User: What is the target, and where does the binder sit on it?

Expert: The target is a putative CheW protein from Roseiflexus. The site spans hydrophobic side chains on several strands and an adjoining stretch carrying an arginine, an asparagine and a tyrosine. A 64-residue minibinder lays two helices across it. All structures and binding outcomes here are computed predictions, with no experimental measurements behind them.

User: Here are the sequences.

Target: METQMTMQTLVVCRIGVQDYALPLDDALRVVRLPALTAVPDSRPEVCGLINLNGRHLPVIDGWRLVGEPPHYDVTNHIVIIGDDQDHTTPALGLLVDEVYGLAQHPSSAIHPLRDNYAGALFCGIIHLEQRSCLVFNVAELRRMVL

Starting binder: HRRSLSELTPAQLRKWNIEFVKILIKLEKKYGIGTKESSDEEYDAFVDEFHDDGDKLFDELLAE

This is the structural model for those sequences.
């Protein structure tokens, strides 16, 4: 009952040729790609660090996640994922080609992935403005930087 | 009897995620997603085939 009346806002972005989304509730803000500090890191998805107001955050390379060639450019965006209410939860950046903006939808509009996909990078798919967006499993993104 | 991605090694899971996106892109072309308006039935069929192809991919990776 409540879920059919519940609206959810997604941050919609592009990595390579495909669109993706994540809940706005998990995003603190979007920034343009600043100077990325490339440091050696054993985590295969992490491409470097950024300094955001004195906080050093690991940045996940969106292209590595989805098997696209990287395209680092000053026009790229980083979605800052975190919890403003809990500073003990690590924040991270997700580097993408472009953030298109926000889309609001009923929670029921997301087609959840099947239960046998537990642990997948994605948790759902949604049809927005005639295109499909894969919805990121933010818990999985958080696990990649721990 | 259901498949679980936890049965894959971390390397296999990374490959599954990447190939799963490639399957989506292929099926978007097959169903015309993004080039025409789709009925609810057409979109549901697309999503079902997407999941079925993901399951086949899982089986292929596990059998390696």
């Amino acid at each position: 009952m409540e879920t059919q009346m519940t609206m959810q806002t997604l941050v919609v972005c592009r990595i390579g040729v495909q669109d993706y989304a994540l809940p706005l509730d998990d995003a603190l803000r979007v920034v343009r790609l600043p100077a990325l500090t490339a440091v050696p890191d054993s985590r295969p998805e992490v491409c470097g660090l950024i300094n955001l107001n004195g906080r050093h955050l690991p940045v996940i390379d969106g292209w590595r996640l989805v098997g696209e060639p990287p395209h680092y450019d000053v026009t790229n965006h980083i979605v800052i994922i975190g919890d403003d209410q809990d500073h003990t939860t690590p924040a991270l950046g997700l580097l993408v080609d472009e953030v298109y903006g926000l889309a609001q939808h009923p929670s029921s509009a997301i087609h959840p992935l099947r239960d046998n996909y537990a642990g997948a990078l994605f948790c759902g798919i949604i049809h927005l403005e005639q295109r499909s967006c894969l919805v990121f499993n933010v818990a999985e993104l958080r696990r990649m930087v721990l | 009897h259901r498949r679980s991605l936890s049965e894959l090694t971390p390397a296999q899971l990374r490959k599954w995620n990447i190939e799963f996106v490639k399957i989506l892109i292929k099926l978007e072309k097959k169903y015309g997603i993004g080039t025409k308006e789709s009925s609810d039935e057409e979109y549901d069929a697309f999503v079902d085939e997407f999941h079925d192809d993901g399951d086949k991919l899982f089986d292929e990776l596990l059998a390696e």

Each round is compared with the working design, the best so far. Binder D55, on helix 2, forms a salt bridge with target R114 and hydrogen bonds with target N116 and Y117. Does D55W give the target a stronger partner?

Expert: No, a weaker one is predicted. The tryptophan rests against target N116 and Y117, but the salt bridge and hydrogen bonds are gone, and packing apparently cannot fully replace them.

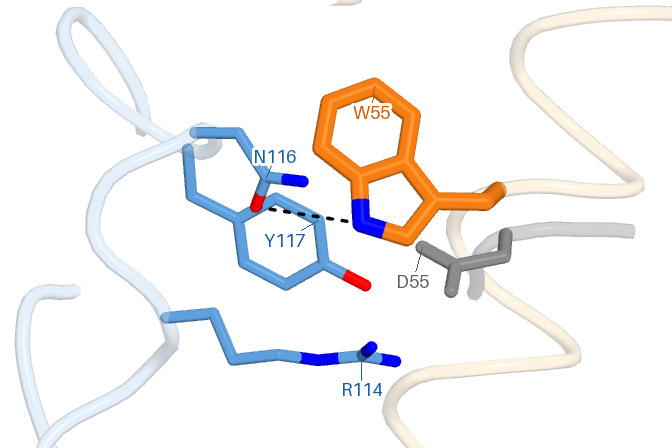
D55W is shown with the old side chain in gray, the new one in orange, and target R114, N116 and Y117 in blue. Each close-up shows one of several predicted models, with close polar atoms joined by dashes; the discussion ignores those that don't recur across predictions.

User: Binder L24, on helix 1, touches target Q18, I125 and L134, while V47, on helix 2, touches target H111. L24M/V47L would impair recognition. True?

Expert: Not true; predicted recognition stays about steady. Both positions keep their partners, and L47 also reaches target I125, which binder F50 stops touching. These similar hydrophobic side chains seem tolerated together, but neither is carried forward.

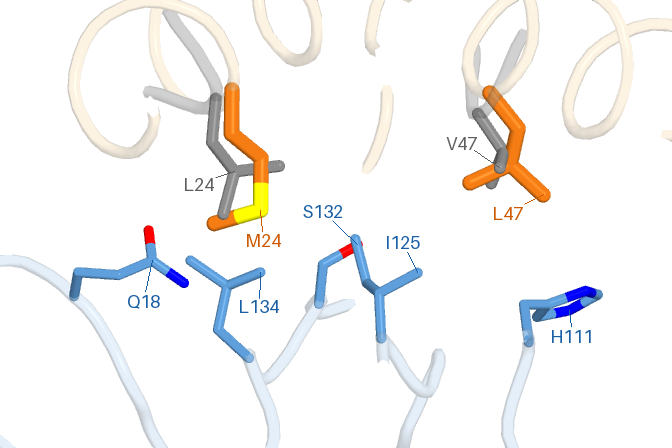
L24M/V47L appears with target Q18, H111, I125, S132 and L134.

User: Binder I18, on helix 1, lies against target V66 and G67, and G54, on helix 2, grazes target Y117. If built, would I18W/G54W beat the working design?

Expert: Probably not; it is predicted to fall far short. No reliable bound arrangement emerges, so there are no new contacts to read. Crowding is plausible, though either tryptophan could be responsible.

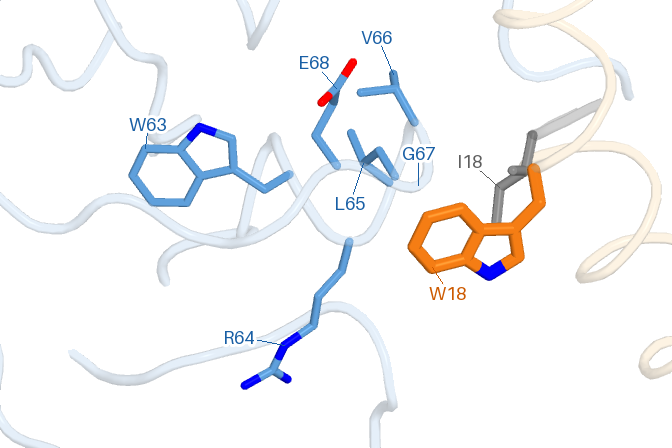
I18W is laid onto the earlier design's pose, beside target W63 through E68.

User: What happens to binding if D55R replaces the binder aspartate that pairs with target R114?

Expert: Predicted binding gets much weaker. R55 only brushes target D115 and Y117, with no salt bridge or hydrogen bonds. Its positive charge probably sits poorly beside that of target R114.

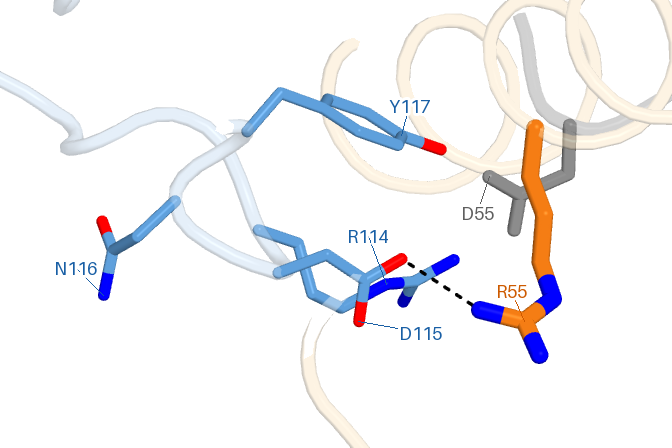
D55R is shown with target R114, D115, N116 and Y117.

User: Could you check whether D55K, replacing that same partner of target R114, makes a stronger binder?

Expert: It makes a far weaker one in the prediction. Of the aspartate's interactions, only a backbone hydrogen bond to target Y117 survives. Lysine likely brings the same charge mismatch as arginine.

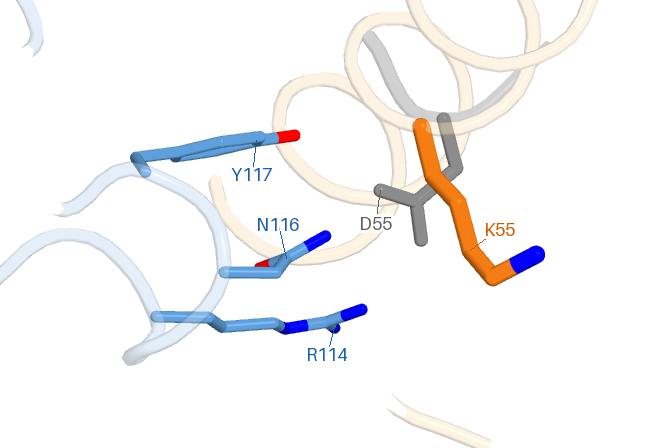
D55K is shown with target R114, N116 and Y117.

User: D55N puts a neutral amide in place of the binder carboxylate facing target R114, N116 and Y117. It would impair recognition. True?

Expert: True, and the predicted loss is large. N55 keeps the hydrogen bonds to target N116 and Y117 but loses the salt bridge. Since the shape hardly changes, the negative charge seems to be what matters. Tryptophan may suffer less because its broad ring offers some compensating packing.

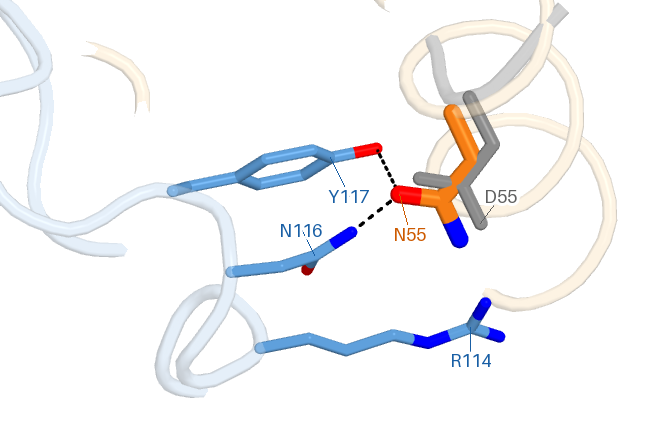
D55N appears beside target R114, N116 and Y117.

User: Binder D48, on helix 2, has only a glancing contact with target R114. Assuming D48W were built, would it beat the working design?

Expert: Probably not; they are predicted to be about even. The ring settles against target R114, but an added contact need not bring a net gain. The mutation is not kept.

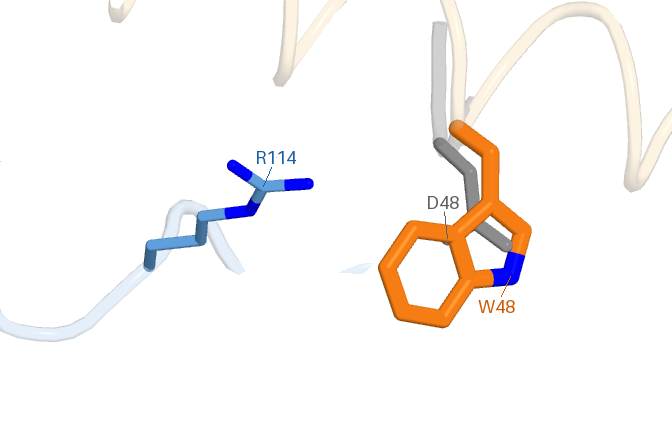
D48W is shown with target R114.

User: Binder F20, on helix 1, nestles against target L113 and Y117. What happens with F20R?

Expert: Modelled binding gets much weaker. R20 scarcely reaches target L113, and binder W16 loses its contact with target Y117. A charged group probably suits this hydrophobic patch poorly, and a new salt bridge from binder R14 to target E45 does not rescue it.

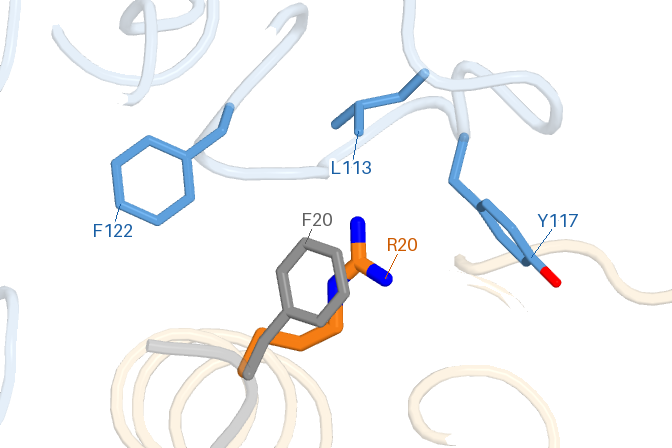
F20R appears with target L113, Y117 and F122.

User: L13S/F20V changes that same phenylalanine along with binder L13, which skims target G119 from helix 1. Does it give the target a stronger partner?

Expert: No, a far weaker one is predicted. S13 has no lasting target contact, and V20 only grazes target F122. Valine is probably too short to fill the ring's place, although the serine's share of the loss cannot be separated.

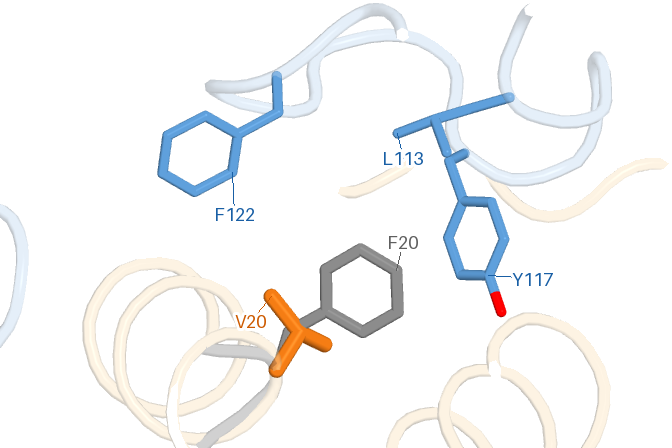
F20V is shown with target L113, Y117 and F122.

User: Binder G54 lies just within reach of target Y117. G54K would impair recognition. True?

Expert: True; predicted recognition is severely impaired, and the binder has no dependable placement. With no contacts to inspect, the reason is uncertain, but this position may lack room for a long side chain. That would also fit I18W/G54W.

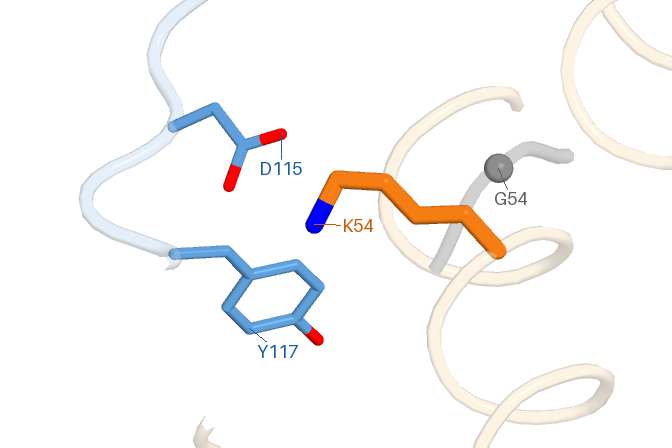
G54K appears with target D115 and Y117.

User: Binder V21, on helix 1, sits against target V66 and F122, while binder D48 brushes target R114. Would V21Y/D48Y, if built, beat the working design?

Expert: Probably not; it is expected to fall far short, with no trustworthy model of the complex. Because position 48 tolerates tryptophan, crowding by Y21 is the likelier cause, though this round does not isolate it.

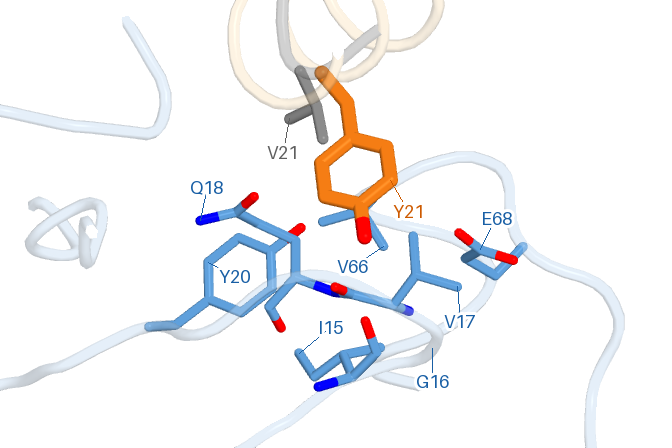
V21Y is laid onto the earlier design's pose, near target V17, Q18, Y20 and V66.

User: What happens if we go with I18V/D55N, changing the binder residues that meet target V66 and R114, respectively?

Expert: Computed binding gets much weaker. V18 still touches target V66 and G67, while N55 retains only a hydrogen bond to target Y117. D55N alone already causes a large predicted loss, so this says little about valine.

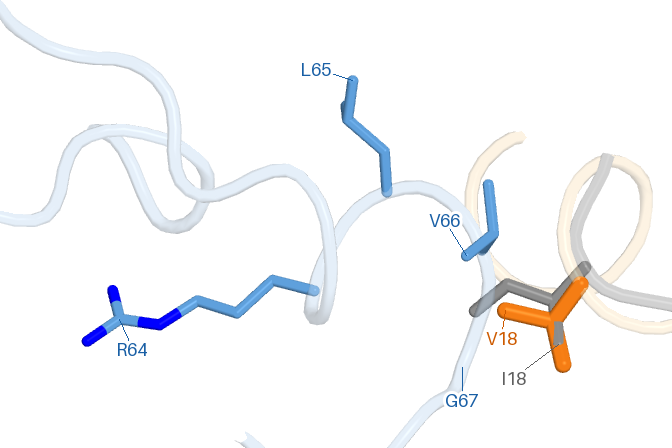
I18V is shown with target R64, L65, V66 and G67.

User: Binder L5, in the loop before helix 1, shares a backbone hydrogen bond with target N116 and touches target Y117 and A120. Does L5V make a stronger partner?

Expert: Yes, a stronger one is predicted, and L5V joins the working design. V5 keeps the backbone bond and lies along target Y117, A118, G119 and A120, while binder R3 gains a backbone hydrogen bond to target N116. The shorter, beta-branched side chain may let the two chains fit together more closely.

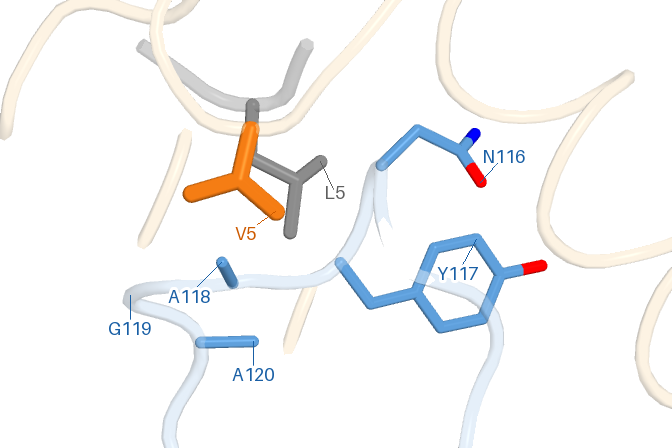
L5V appears alongside target N116 through A120.

User: Binder G34, in the loop between the helices, pairs backbone to backbone with target Q130. Binder H51, on helix 2, contacts target L113, R114 and Y117. Adding G34T/H51V would impair recognition. True?

Expert: True, predicted recognition is impaired. T34 loses the bond to target Q130. V51 still touches target R114 and keeps a backbone hydrogen bond to target Y117, but its packing with L113 and Y117 disappears. Losing either glycine's flexibility or histidine's reach could explain the result.

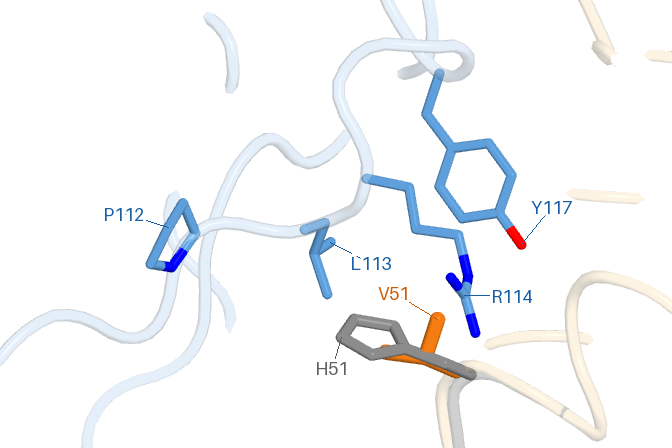
H51V is shown with target P112, L113, R114 and Y117.

User: V21F enlarges the binder residue lying against target V66 and F122. Assuming it were built, would it beat the working design?

Expert: Probably not; the prediction puts it far behind, with no credible bound arrangement. Here position 21 changes alone, which supports the inference that its space fits valine but not an aromatic ring.

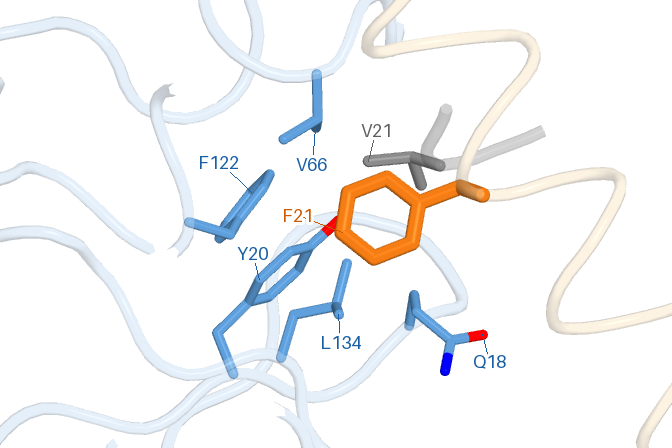
V21F is laid onto the earlier design's pose, among target Q18, Y20, V66, F122 and L134.

User: Binder S38, in the connecting loop, has no persistent target contact, and F50, on helix 2, leans on target I125 and L134. What happens with S38V/F50L?

Expert: Predicted binding improves, and both mutations join L5V in the working design. V38 lightly touches target H127, L50 only skims target Y117 and I125, and binder H51 gains a hydrogen bond to the backbone of target R114. These contacts do not clearly explain the gain, and neither mutation can be credited alone.

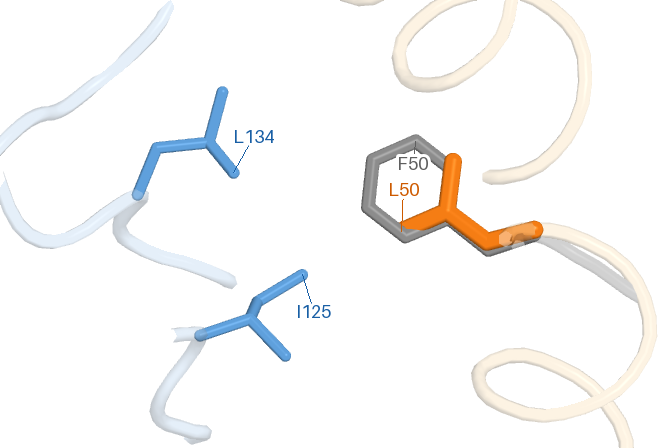
F50L appears with target I125 and L134.

User: Binder N17, on helix 1, touches target L121 and hydrogen-bonds to its backbone. Binder Y43, on helix 2, rests against target H111 and H127 and hydrogen-bonds to target S132. Does N17Y/Y43F give a stronger partner?

Expert: No, a weaker one is predicted. Y17 keeps the interactions with target L121 and adds target A120. F43 keeps its packing but lacks the hydroxyl that bonds to target S132, and binder R3, S4 and V5 each lose a contact. Either loss could matter, and the mutations' effects cannot be separated.

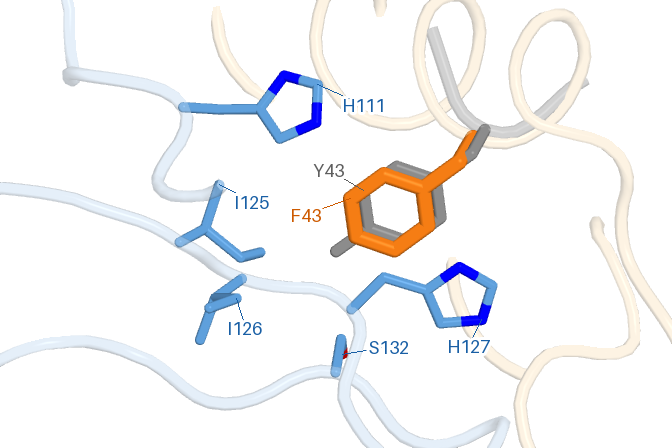
Y43F is shown with target H111, I125, I126, H127 and S132.

User: Which design is best overall?

Expert: The one carrying L5V/S38V/F50L. It is predicted to bind far better than the start, with a confidently modelled interface.

Final binder: HRRSVSELTPAQLRKWNIEFVKILIKLEKKYGIGTKEVSDEEYDAFVDELHDDGDKLFDELLAE

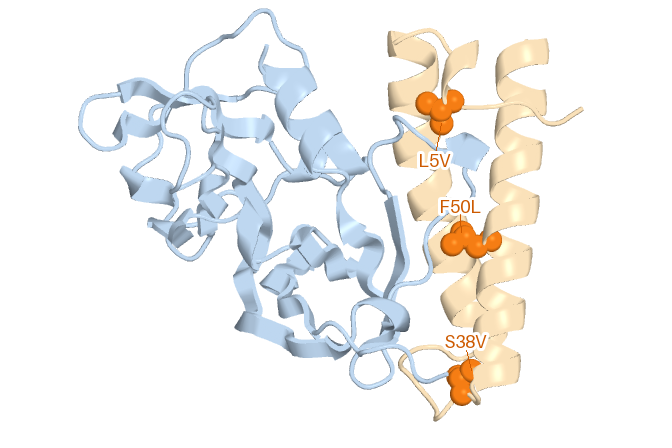
The whole final complex shows the target in pale blue, the binder in pale orange, and the side chains that differ from the start as orange spheres.

User: What does this target want from a binder?

Expert: The predictions favor a negative charge at binder position 55, where aspartate pairs with target R114 and hydrogen-bonds to target N116 and Y117. Around it, they favor an aromatic ring at binder position 20 against target L113, Y117 and F122, and valine over leucine at position 5, running along target N116 to A120. Small residues are preferred where space seems tight: binder V21 against target V66 and F122, and binder G54 near target Y117.

Evidence from paired mutations is less direct, but it supports keeping binder G34 for its backbone bond, H51 for its packing, N17 and Y43 for their hydrogen bonds, and V38 together with L50. Binder positions 24 and 47 appear to accept similar hydrophobic side chains, and 48 accepts tryptophan.

The predictions argue against neutralizing or reversing the charge at binder position 55, replacing the ring at 20 with a charged or probably a short side chain, and adding bulk at 21 or 54.